# Minibinder design review: a Bacillaceae thioesterase

The target is a thioesterase from Bacillaceae, or possibly one domain of it.

Target sequence: METIFTLQTQKEDIDSLGHVNNCRYVKFLEDARVNWYEKCGLSLNDFQEMDIGTVVLKMEVLYLKEATLGDHLKVITRPEFLGNTSFVFKQDIYNQFDEHITDAKVTMVMFDTLLRKSIKVIDQFAQYFK

Starting binder: MTKWKPQVKRDEAEDRWILKLISGPHPLIGKPREIIDYYPATSSKEDIEEDGKELVKMFEEKDEALEQ

All structures and binding effects here are model predictions, and experiments might show something different.

## 1. Binder positions 29 and 37

The first step puts alanine in place of Ile29, a loop residue resting on the target's Val55, and isoleucine in place of Asp37, which hydrogen-bonds to the target's Tyr63 from the binder's third strand.

With these substitutions, the binder likely ranks above the starting design, and both are kept. Ala29 loses its contact, while Ile37 lies against the target's Val61 and Tyr63. A branched hydrocarbon plausibly suits that surface better than a carboxylate, though the two effects are not separated.

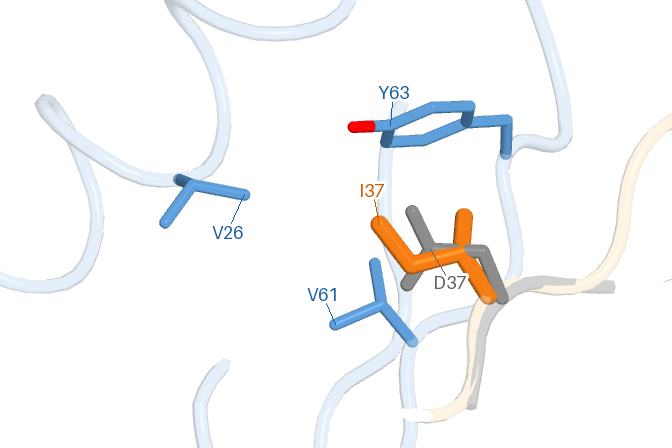
Isoleucine in place of Asp37 near the target's Val26, Val61 and Tyr63, with the old side chain gray, the new one orange and target residues blue. In every panel, a dashed line is a polar contact in that particular model; the description keeps to bonds found in a majority of the models.

## 2. Binder position 26

Phenylalanine goes in place of His26, a loop residue with no lasting hold on the target.

The predicted effect is an improvement, and Phe26 stays. Its ring reaches the target's Val55, where a nonpolar face probably buries more favorably than histidine's polar ring.

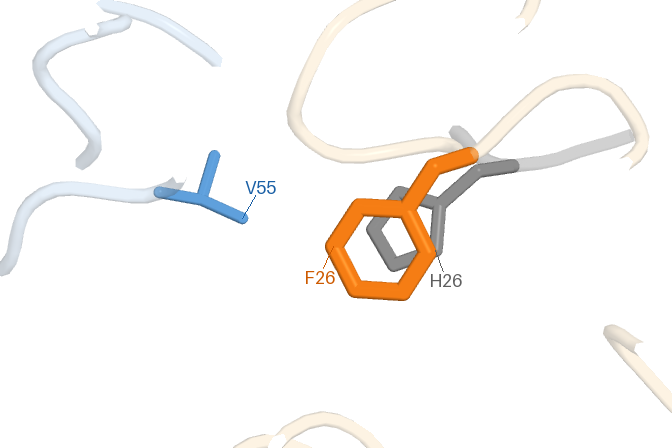
Phenylalanine in place of His26, with the target's Val55.

## 3. Binder positions 29, 33, 51 and 54

This step tries glycine in place of Ala29, histidine in place of Arg33, leucine in place of Asp51 and aspartate in place of Glu54. Ala29 grazes the target's Leu57, and Arg33 leans on it. From the helix, Asp51 and Glu54 hydrogen-bond to the target's Asn22 and Asn21 respectively, and both touch its Cys23.

Versus the running best, this variant is probably a much weaker binder, and it is dropped. It cannot be placed reliably on the target, so there are no new contacts to read. Disturbing loop, strand and helix together may remove too much support.

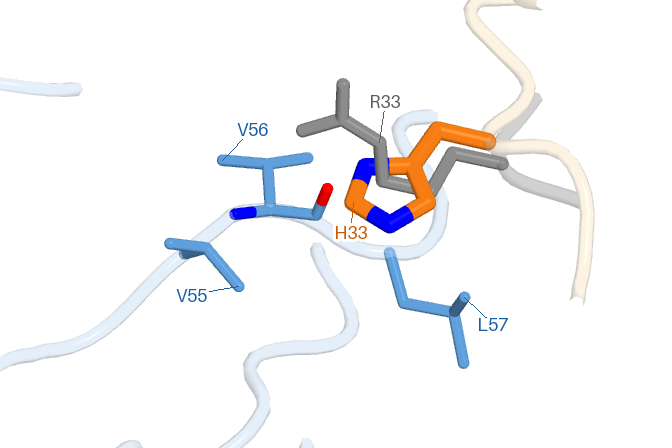
Histidine in place of Arg33, with the target's Val55, Val56 and Leu57.

## 4. Binder positions 40, 55, 59 and 62

The substitutions are isoleucine in place of Pro40, methionine in place of Leu55, and tyrosine in place of both Phe59 and Lys62. Pro40 skims the target's Tyr63. Along the helix, Leu55 covers the target's Cys23 and Val26, Phe59 also meets Val26, and Lys62 forms a salt bridge with its Glu30.

The computed verdict is strongly detrimental, and none is kept. Ile40 remains marginal and Tyr59 still meets Val26, but Met55 holds only Cys23. Tyr62 touches and hydrogen-bonds to Glu30 without balancing its charge. The lost ion pair and looser nonpolar fit could both contribute.

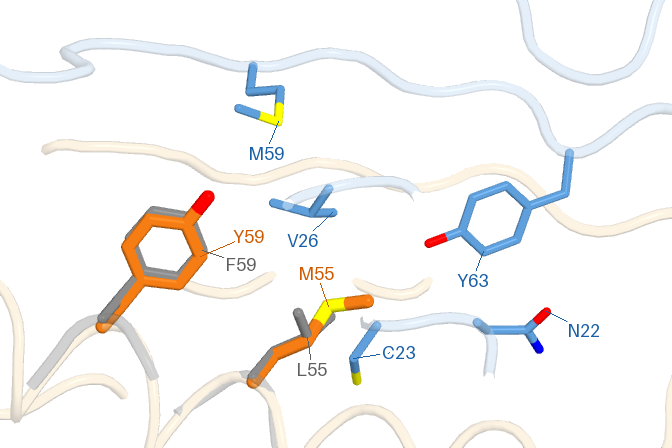
Methionine in place of Leu55 and tyrosine in place of Phe59, with the target's Asn22, Cys23, Val26, Met59 and Tyr63.

## 5. Binder positions 7, 24 and 38

Serine goes in place of Gln7, threonine in place of Gly24 and lysine in place of Tyr38. Only Tyr38 engages the target, pairing its backbone with Val61 and Tyr63 and laying its ring on Leu62.

Predicted binding rises, and all three carry forward. Ser7 and Thr24 stay clear of the target, and Lys38 keeps the backbone bonds but leaves Leu62. The binder's Arg16 now reaches that leucine, and its Arg33 bonds to the backbone of the target's Val56. These indirect gains may explain the result.

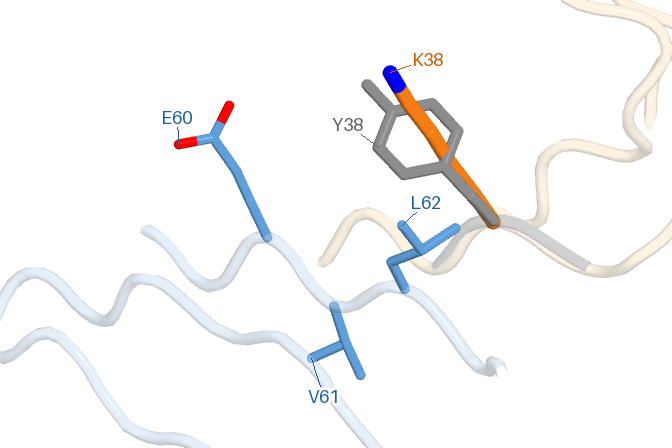
Lysine in place of Tyr38, with the target's Glu60, Val61 and Leu62.

## 6. Binder position 51

Valine goes in place of Asp51, the helix residue that hydrogen-bonds to the target's Asn22 and touches its Cys23.

With valine here, the binder likely ranks below the running best, so Asp51 stays. Val51 touches Asn22 but cannot bond to its amide, and the binder's Arg33 slips off the target's Val55. This spot appears to want a polar partner.

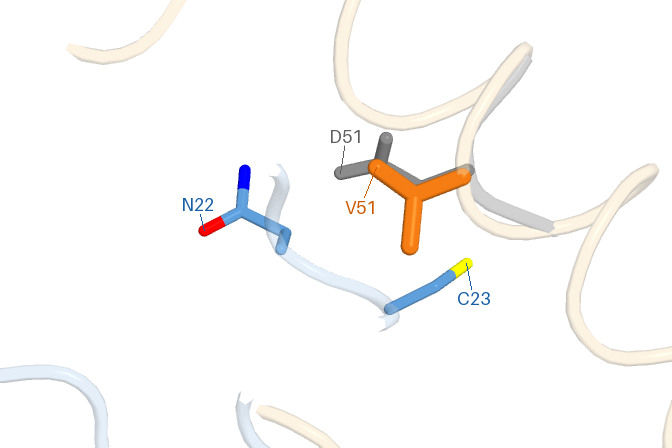
Valine in place of Asp51, with the target's Asn22 and Cys23.

## 7. Binder position 35

This step puts valine in place of Ile35, a third-strand residue lying against the target's Met59.

The effect on binding is a probable wash, and the running best stands. Val35 keeps the contact. Both side chains are branched and suit a strand, so isoleucine's extra carbon seems dispensable.

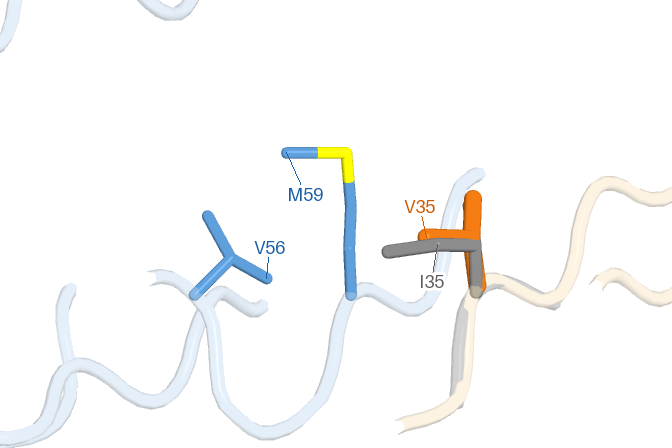
Valine in place of Ile35, with the target's Val56 and Met59.

## 8. Binder position 31

Leucine goes in place of Lys31, a loop residue resting on the target's Leu57.

Versus the running best, the leucine variant is probably far weaker, and it is discarded. Leu31 only brushes the target's Val56, and the loop settles differently: the binder's Phe26, Gly30 and Pro32 find the target's Leu57, Thr54 and Val56 respectively. Meanwhile Arg33 loses the target's Val55 and its bond to Val56. Lysine may help hold the loop in a better arrangement, with its stem on Leu57 and its charge in water.

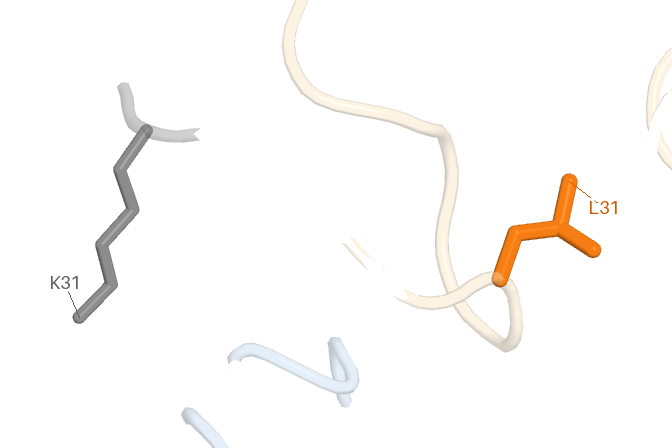
Leucine in place of Lys31, with the old binder laid onto the new pose and no target residue near enough to draw.

## 9. Binder positions 35 and 37

Valine in place of Ile35 is paired with phenylalanine in place of Ile37. The first isoleucine contacts the target's Met59, the second its Val61 and Tyr63.

The computed verdict is inconsequential, and neither is adopted. Both positions keep their partners, and Phe37 also reaches the target's Val26, but the binder's Leu55 and Phe59 lose it. The larger ring seems to take over surface the helix already covered.

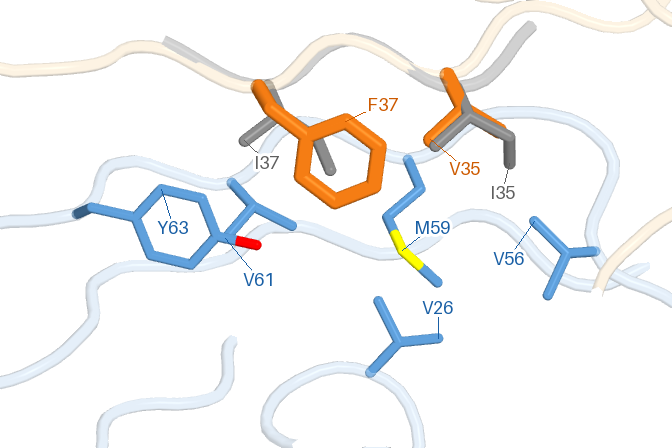
Phenylalanine in place of Ile37 and valine in place of Ile35, with the target's Val26, Val56, Met59, Val61 and Tyr63.

## 10. Binder positions 40, 54, 59 and 67

This step tries lysine in place of Pro40, aspartate in place of Glu54, tyrosine in place of Phe59 and proline in place of Glu67. Pro40 grazes the target's Tyr63, Glu54 bonds to its Asn21 and touches Cys23, Phe59 meets Val26, and Glu67 lies against Arg116.

Modelled binding drops, and the set is left behind. Lys40 bonds to the backbone of the target's Leu64, Tyr59 keeps Val26, and Pro67 touches the target's Thr113 and makes a backbone bond to Arg116. Asp54 loses Asn21 and hardly reaches Cys23. Its shorter side chain is a plausible cause, though not an isolated one.

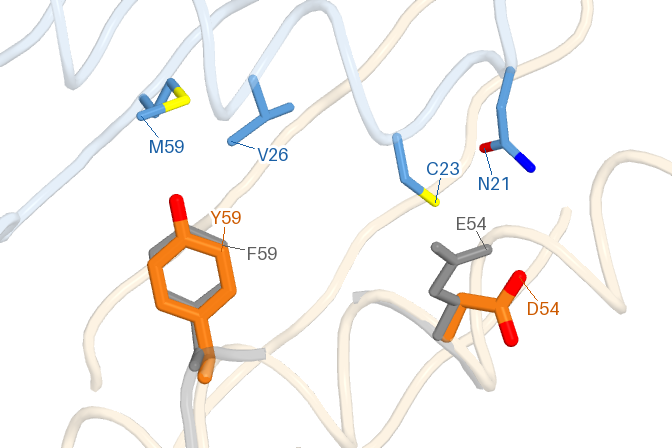
Tyrosine in place of Phe59 and aspartate in place of Glu54, with the target's Asn21, Cys23, Val26 and Met59.

## 11. Binder position 29

Isoleucine goes in place of Ala29, which has no consistent target contact, restoring the starting residue.

With isoleucine back, the binder likely ranks above the running best, and the substitution is kept. Ile29 reaches the target's Val109, a nonpolar contact alanine seems too short to make. This suggests that step 1 gained despite its alanine.

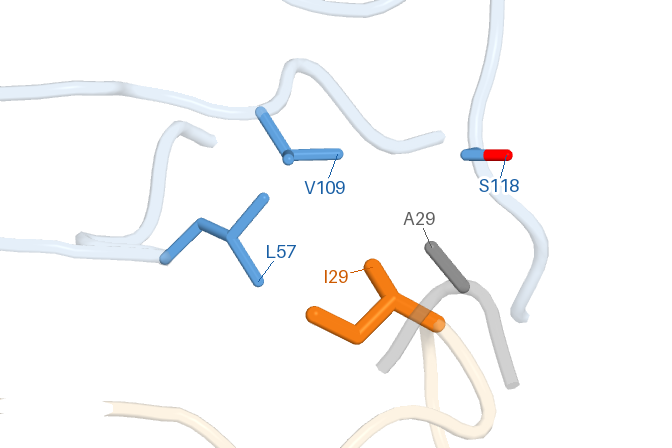
Isoleucine in place of Ala29, with the target's Leu57, Val109 and Ser118.

## 12. Binder position 1

Glycine goes in place of Met1, the binder's first residue, which does not engage the target.

The predicted effect is a wash, and Met1 remains. Gly1 makes no contact either, as might be expected of a free end. The binder's Tyr39 loses touch with the target's Asn22 at no evident cost.

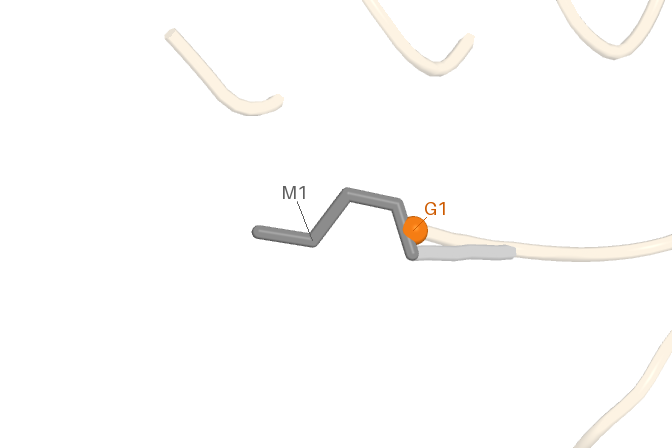
Glycine in place of Met1, with no target residue close enough to draw.

## 13. Binder positions 9, 35, 46 and 64

The substitutions are arginine in place of Lys9, valine in place of Ile35, lysine in place of Glu46 and alanine in place of Glu64. Only Ile35 holds the target, at Met59.

Versus the running best, this variant is probably the stronger binder, and all four carry forward. Val35 keeps Met59 and the others stay off the interface. The binder's Ile29 adds the target's Val55 and Phe111, while Arg33 loses its bond to Val56. Since valine alone was neutral in step 7, the remote substitutions may act through charge or helix stability, but no direct contact explains the gain.

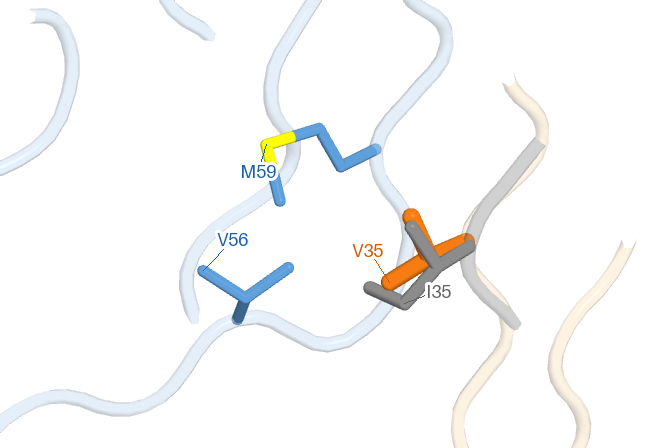
Valine in place of Ile35, with the target's Val56 and Met59.

## 14. Binder positions 28, 58 and 66

Valine goes in place of Leu28, phenylalanine in place of Met58 and lysine in place of Leu66. Leu28 lies against the target's Phe111 and Arg116 and pairs its backbone with Ser118. In the helix, Met58 touches the target's Val26 and Leu66 its Phe111.

The computed verdict is detrimental, and none is retained. Val28 touches the same residues plus the target's Lys117, but loses the backbone pairing. Phe58 keeps Val26, and Lys66 keeps Phe111 while bonding to the backbone of the target's Thr54. The binder's Ile29 trades Phe111 for the target's Leu57. A less well seated loop may outweigh the new contacts.

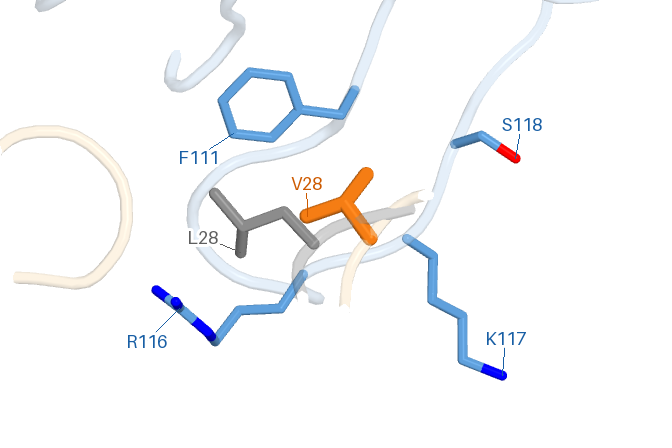
Valine in place of Leu28, with the target's Phe111, Arg116, Lys117 and Ser118.

## 15. Binder position 16

This step puts tyrosine in place of Arg16, which reaches from the second strand to touch the target's Leu62 and hydrogen-bond to the backbone of its Tyr63.

Predicted binding falls, so Arg16 stays. Tyr16 keeps neither interaction. Arginine's flexible stem and hydrogen-bonding tip probably span the gap in a way a rigid ring cannot.

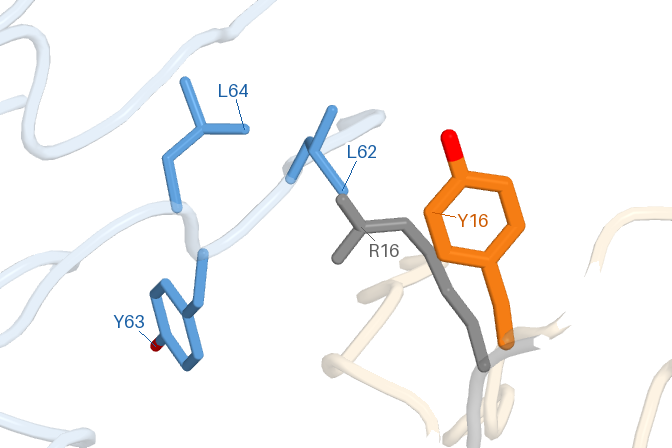
Tyrosine in place of Arg16, with the target's Leu62, Tyr63 and Leu64.

## 16. Binder position 33

Lysine goes in place of Arg33, a third-strand residue lying across the target's Val55, Val56 and Leu57.

With lysine here, the binder likely ranks below the running best, and Arg33 is retained. Lys33 touches the same residues, so its own contacts do not explain the decline. Elsewhere, the binder's Ile29 leaves the target's Phe111 and Glu67 loses a backbone bond to its Arg116. Arginine's broad, flat tip may help position its surroundings.

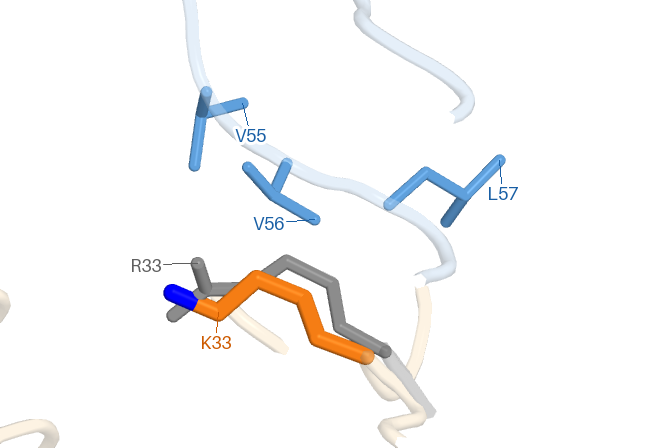
Lysine in place of Arg33, with the target's Val55, Val56 and Leu57.

## 17. Binder positions 26 and 55

Valine goes in place of Phe26, which rests on the target's Val55, and methionine in place of Leu55, which covers its Cys23 and Val26.

The effect on binding is a probable impairment, and both are dropped. The binder's new Val26 falls short of the target, and Ile29 loses the target's Val55 and Phe111. As in step 4, Met55 keeps Cys23 but not the target's Val26. Nonpolar coverage shrinks at both loop and helix, and either loss could be responsible.

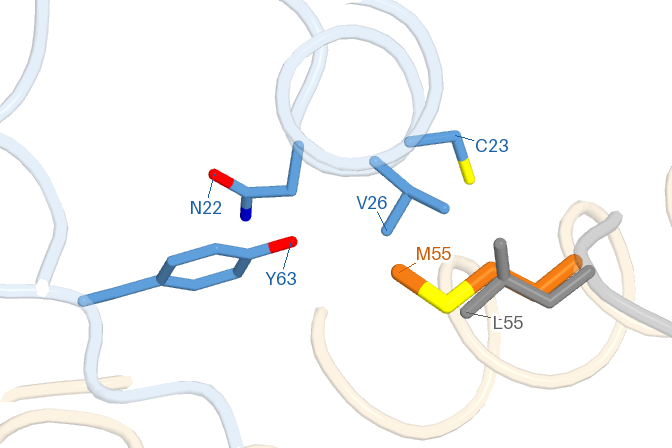
Methionine in place of Leu55, with the target's Asn22, Cys23, Val26 and Tyr63.

## 18. Binder positions 28, 29, 33 and 34

This step tries glutamine in place of Leu28, alanine in place of Ile29, glutamine in place of Arg33 and lysine in place of Glu34. On the target, Leu28 holds Phe111, Arg116 and Ser118; Ile29 meets Val55, Val109 and Phe111; Arg33 spans Val55 to Leu57; and Glu34 pairs its backbone with Leu57 and Met59.

Versus the running best, this variant is probably much the weaker binder, and it is set aside. Gln28 loses the backbone pairing with Ser118, Ala29 disengages, and the binder's Phe26 leaves Val55. Gln33 keeps Val55 and bonds to the backbone of Val56 but gives up Leu57, while Lys34 preserves the strand pairing. The loop's nonpolar cluster comes apart, a likely cause consistent with step 11.

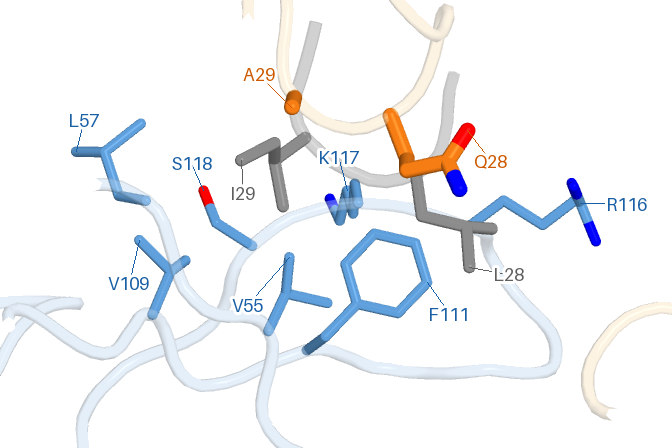
Glutamine in place of Leu28 and alanine in place of Ile29, with the target's Val55, Leu57, Val109, Phe111 and Arg116 to Ser118.

## 19. Binder position 54

Glutamine goes in place of Glu54, which hydrogen-bonds to the target's Asn21 and touches its Cys23.

The computed verdict is inconsequential, and Glu54 stays. Gln54 keeps both interactions. Together with the aspartate variants, this suggests that reach and hydrogen bonding matter more here than charge.

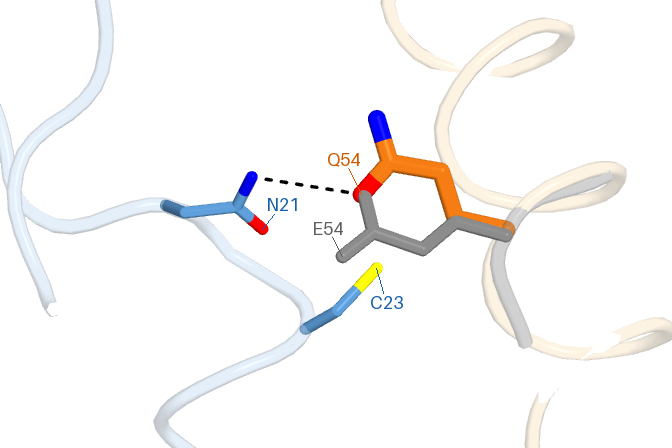
Glutamine in place of Glu54, with the target's Asn21 and Cys23.

## The final design and what the target favors

The best design comes from step 13. It is predicted to bind far better than the start, with a confidently modelled interface.

Final binder: MTKWKPSVRRDEAEDRWILKLISTPFPLIGKPREVIIKYPATSSKKDIEEDGKELVKMFEEKDAALEQ

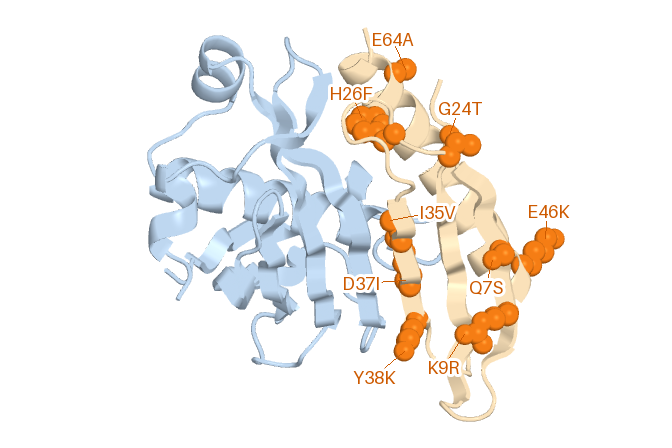
The final complex, with the target pale blue, the binder pale orange and side chains that differ from the start as orange spheres.

The predictions favor a binder strand that pairs, through positions 34, 36 and 38, with the target's backbone from Leu57 to Tyr63. Alongside, they favor nonpolar side chains: valine or isoleucine at 35 against the target's Met59, and isoleucine at 37 against its Val61 and Tyr63, where phenylalanine adds nothing overall. Arginine is preferred at binder positions 16 and 33.

In the binder's loop, they favor large nonpolar residues at 26, 28 and 29, covering the target's Val55, Val109 and Phe111. Single substitutions support Phe26 and Ile29, and also Lys31 over leucine.

On the helix, they favor Asp51 facing the target's Asn22, and glutamate or glutamine at 54 facing its Asn21. The binder's Leu55, Met58 and Phe59 cover the target's Val26, and Lys62 pairs with its Glu30, though these were only changed in groups.

The predictions argue against shrinking the loop's nonpolar side chains, making positions 31 or 51 hydrophobic, and treating lysine as a stand-in for Arg33.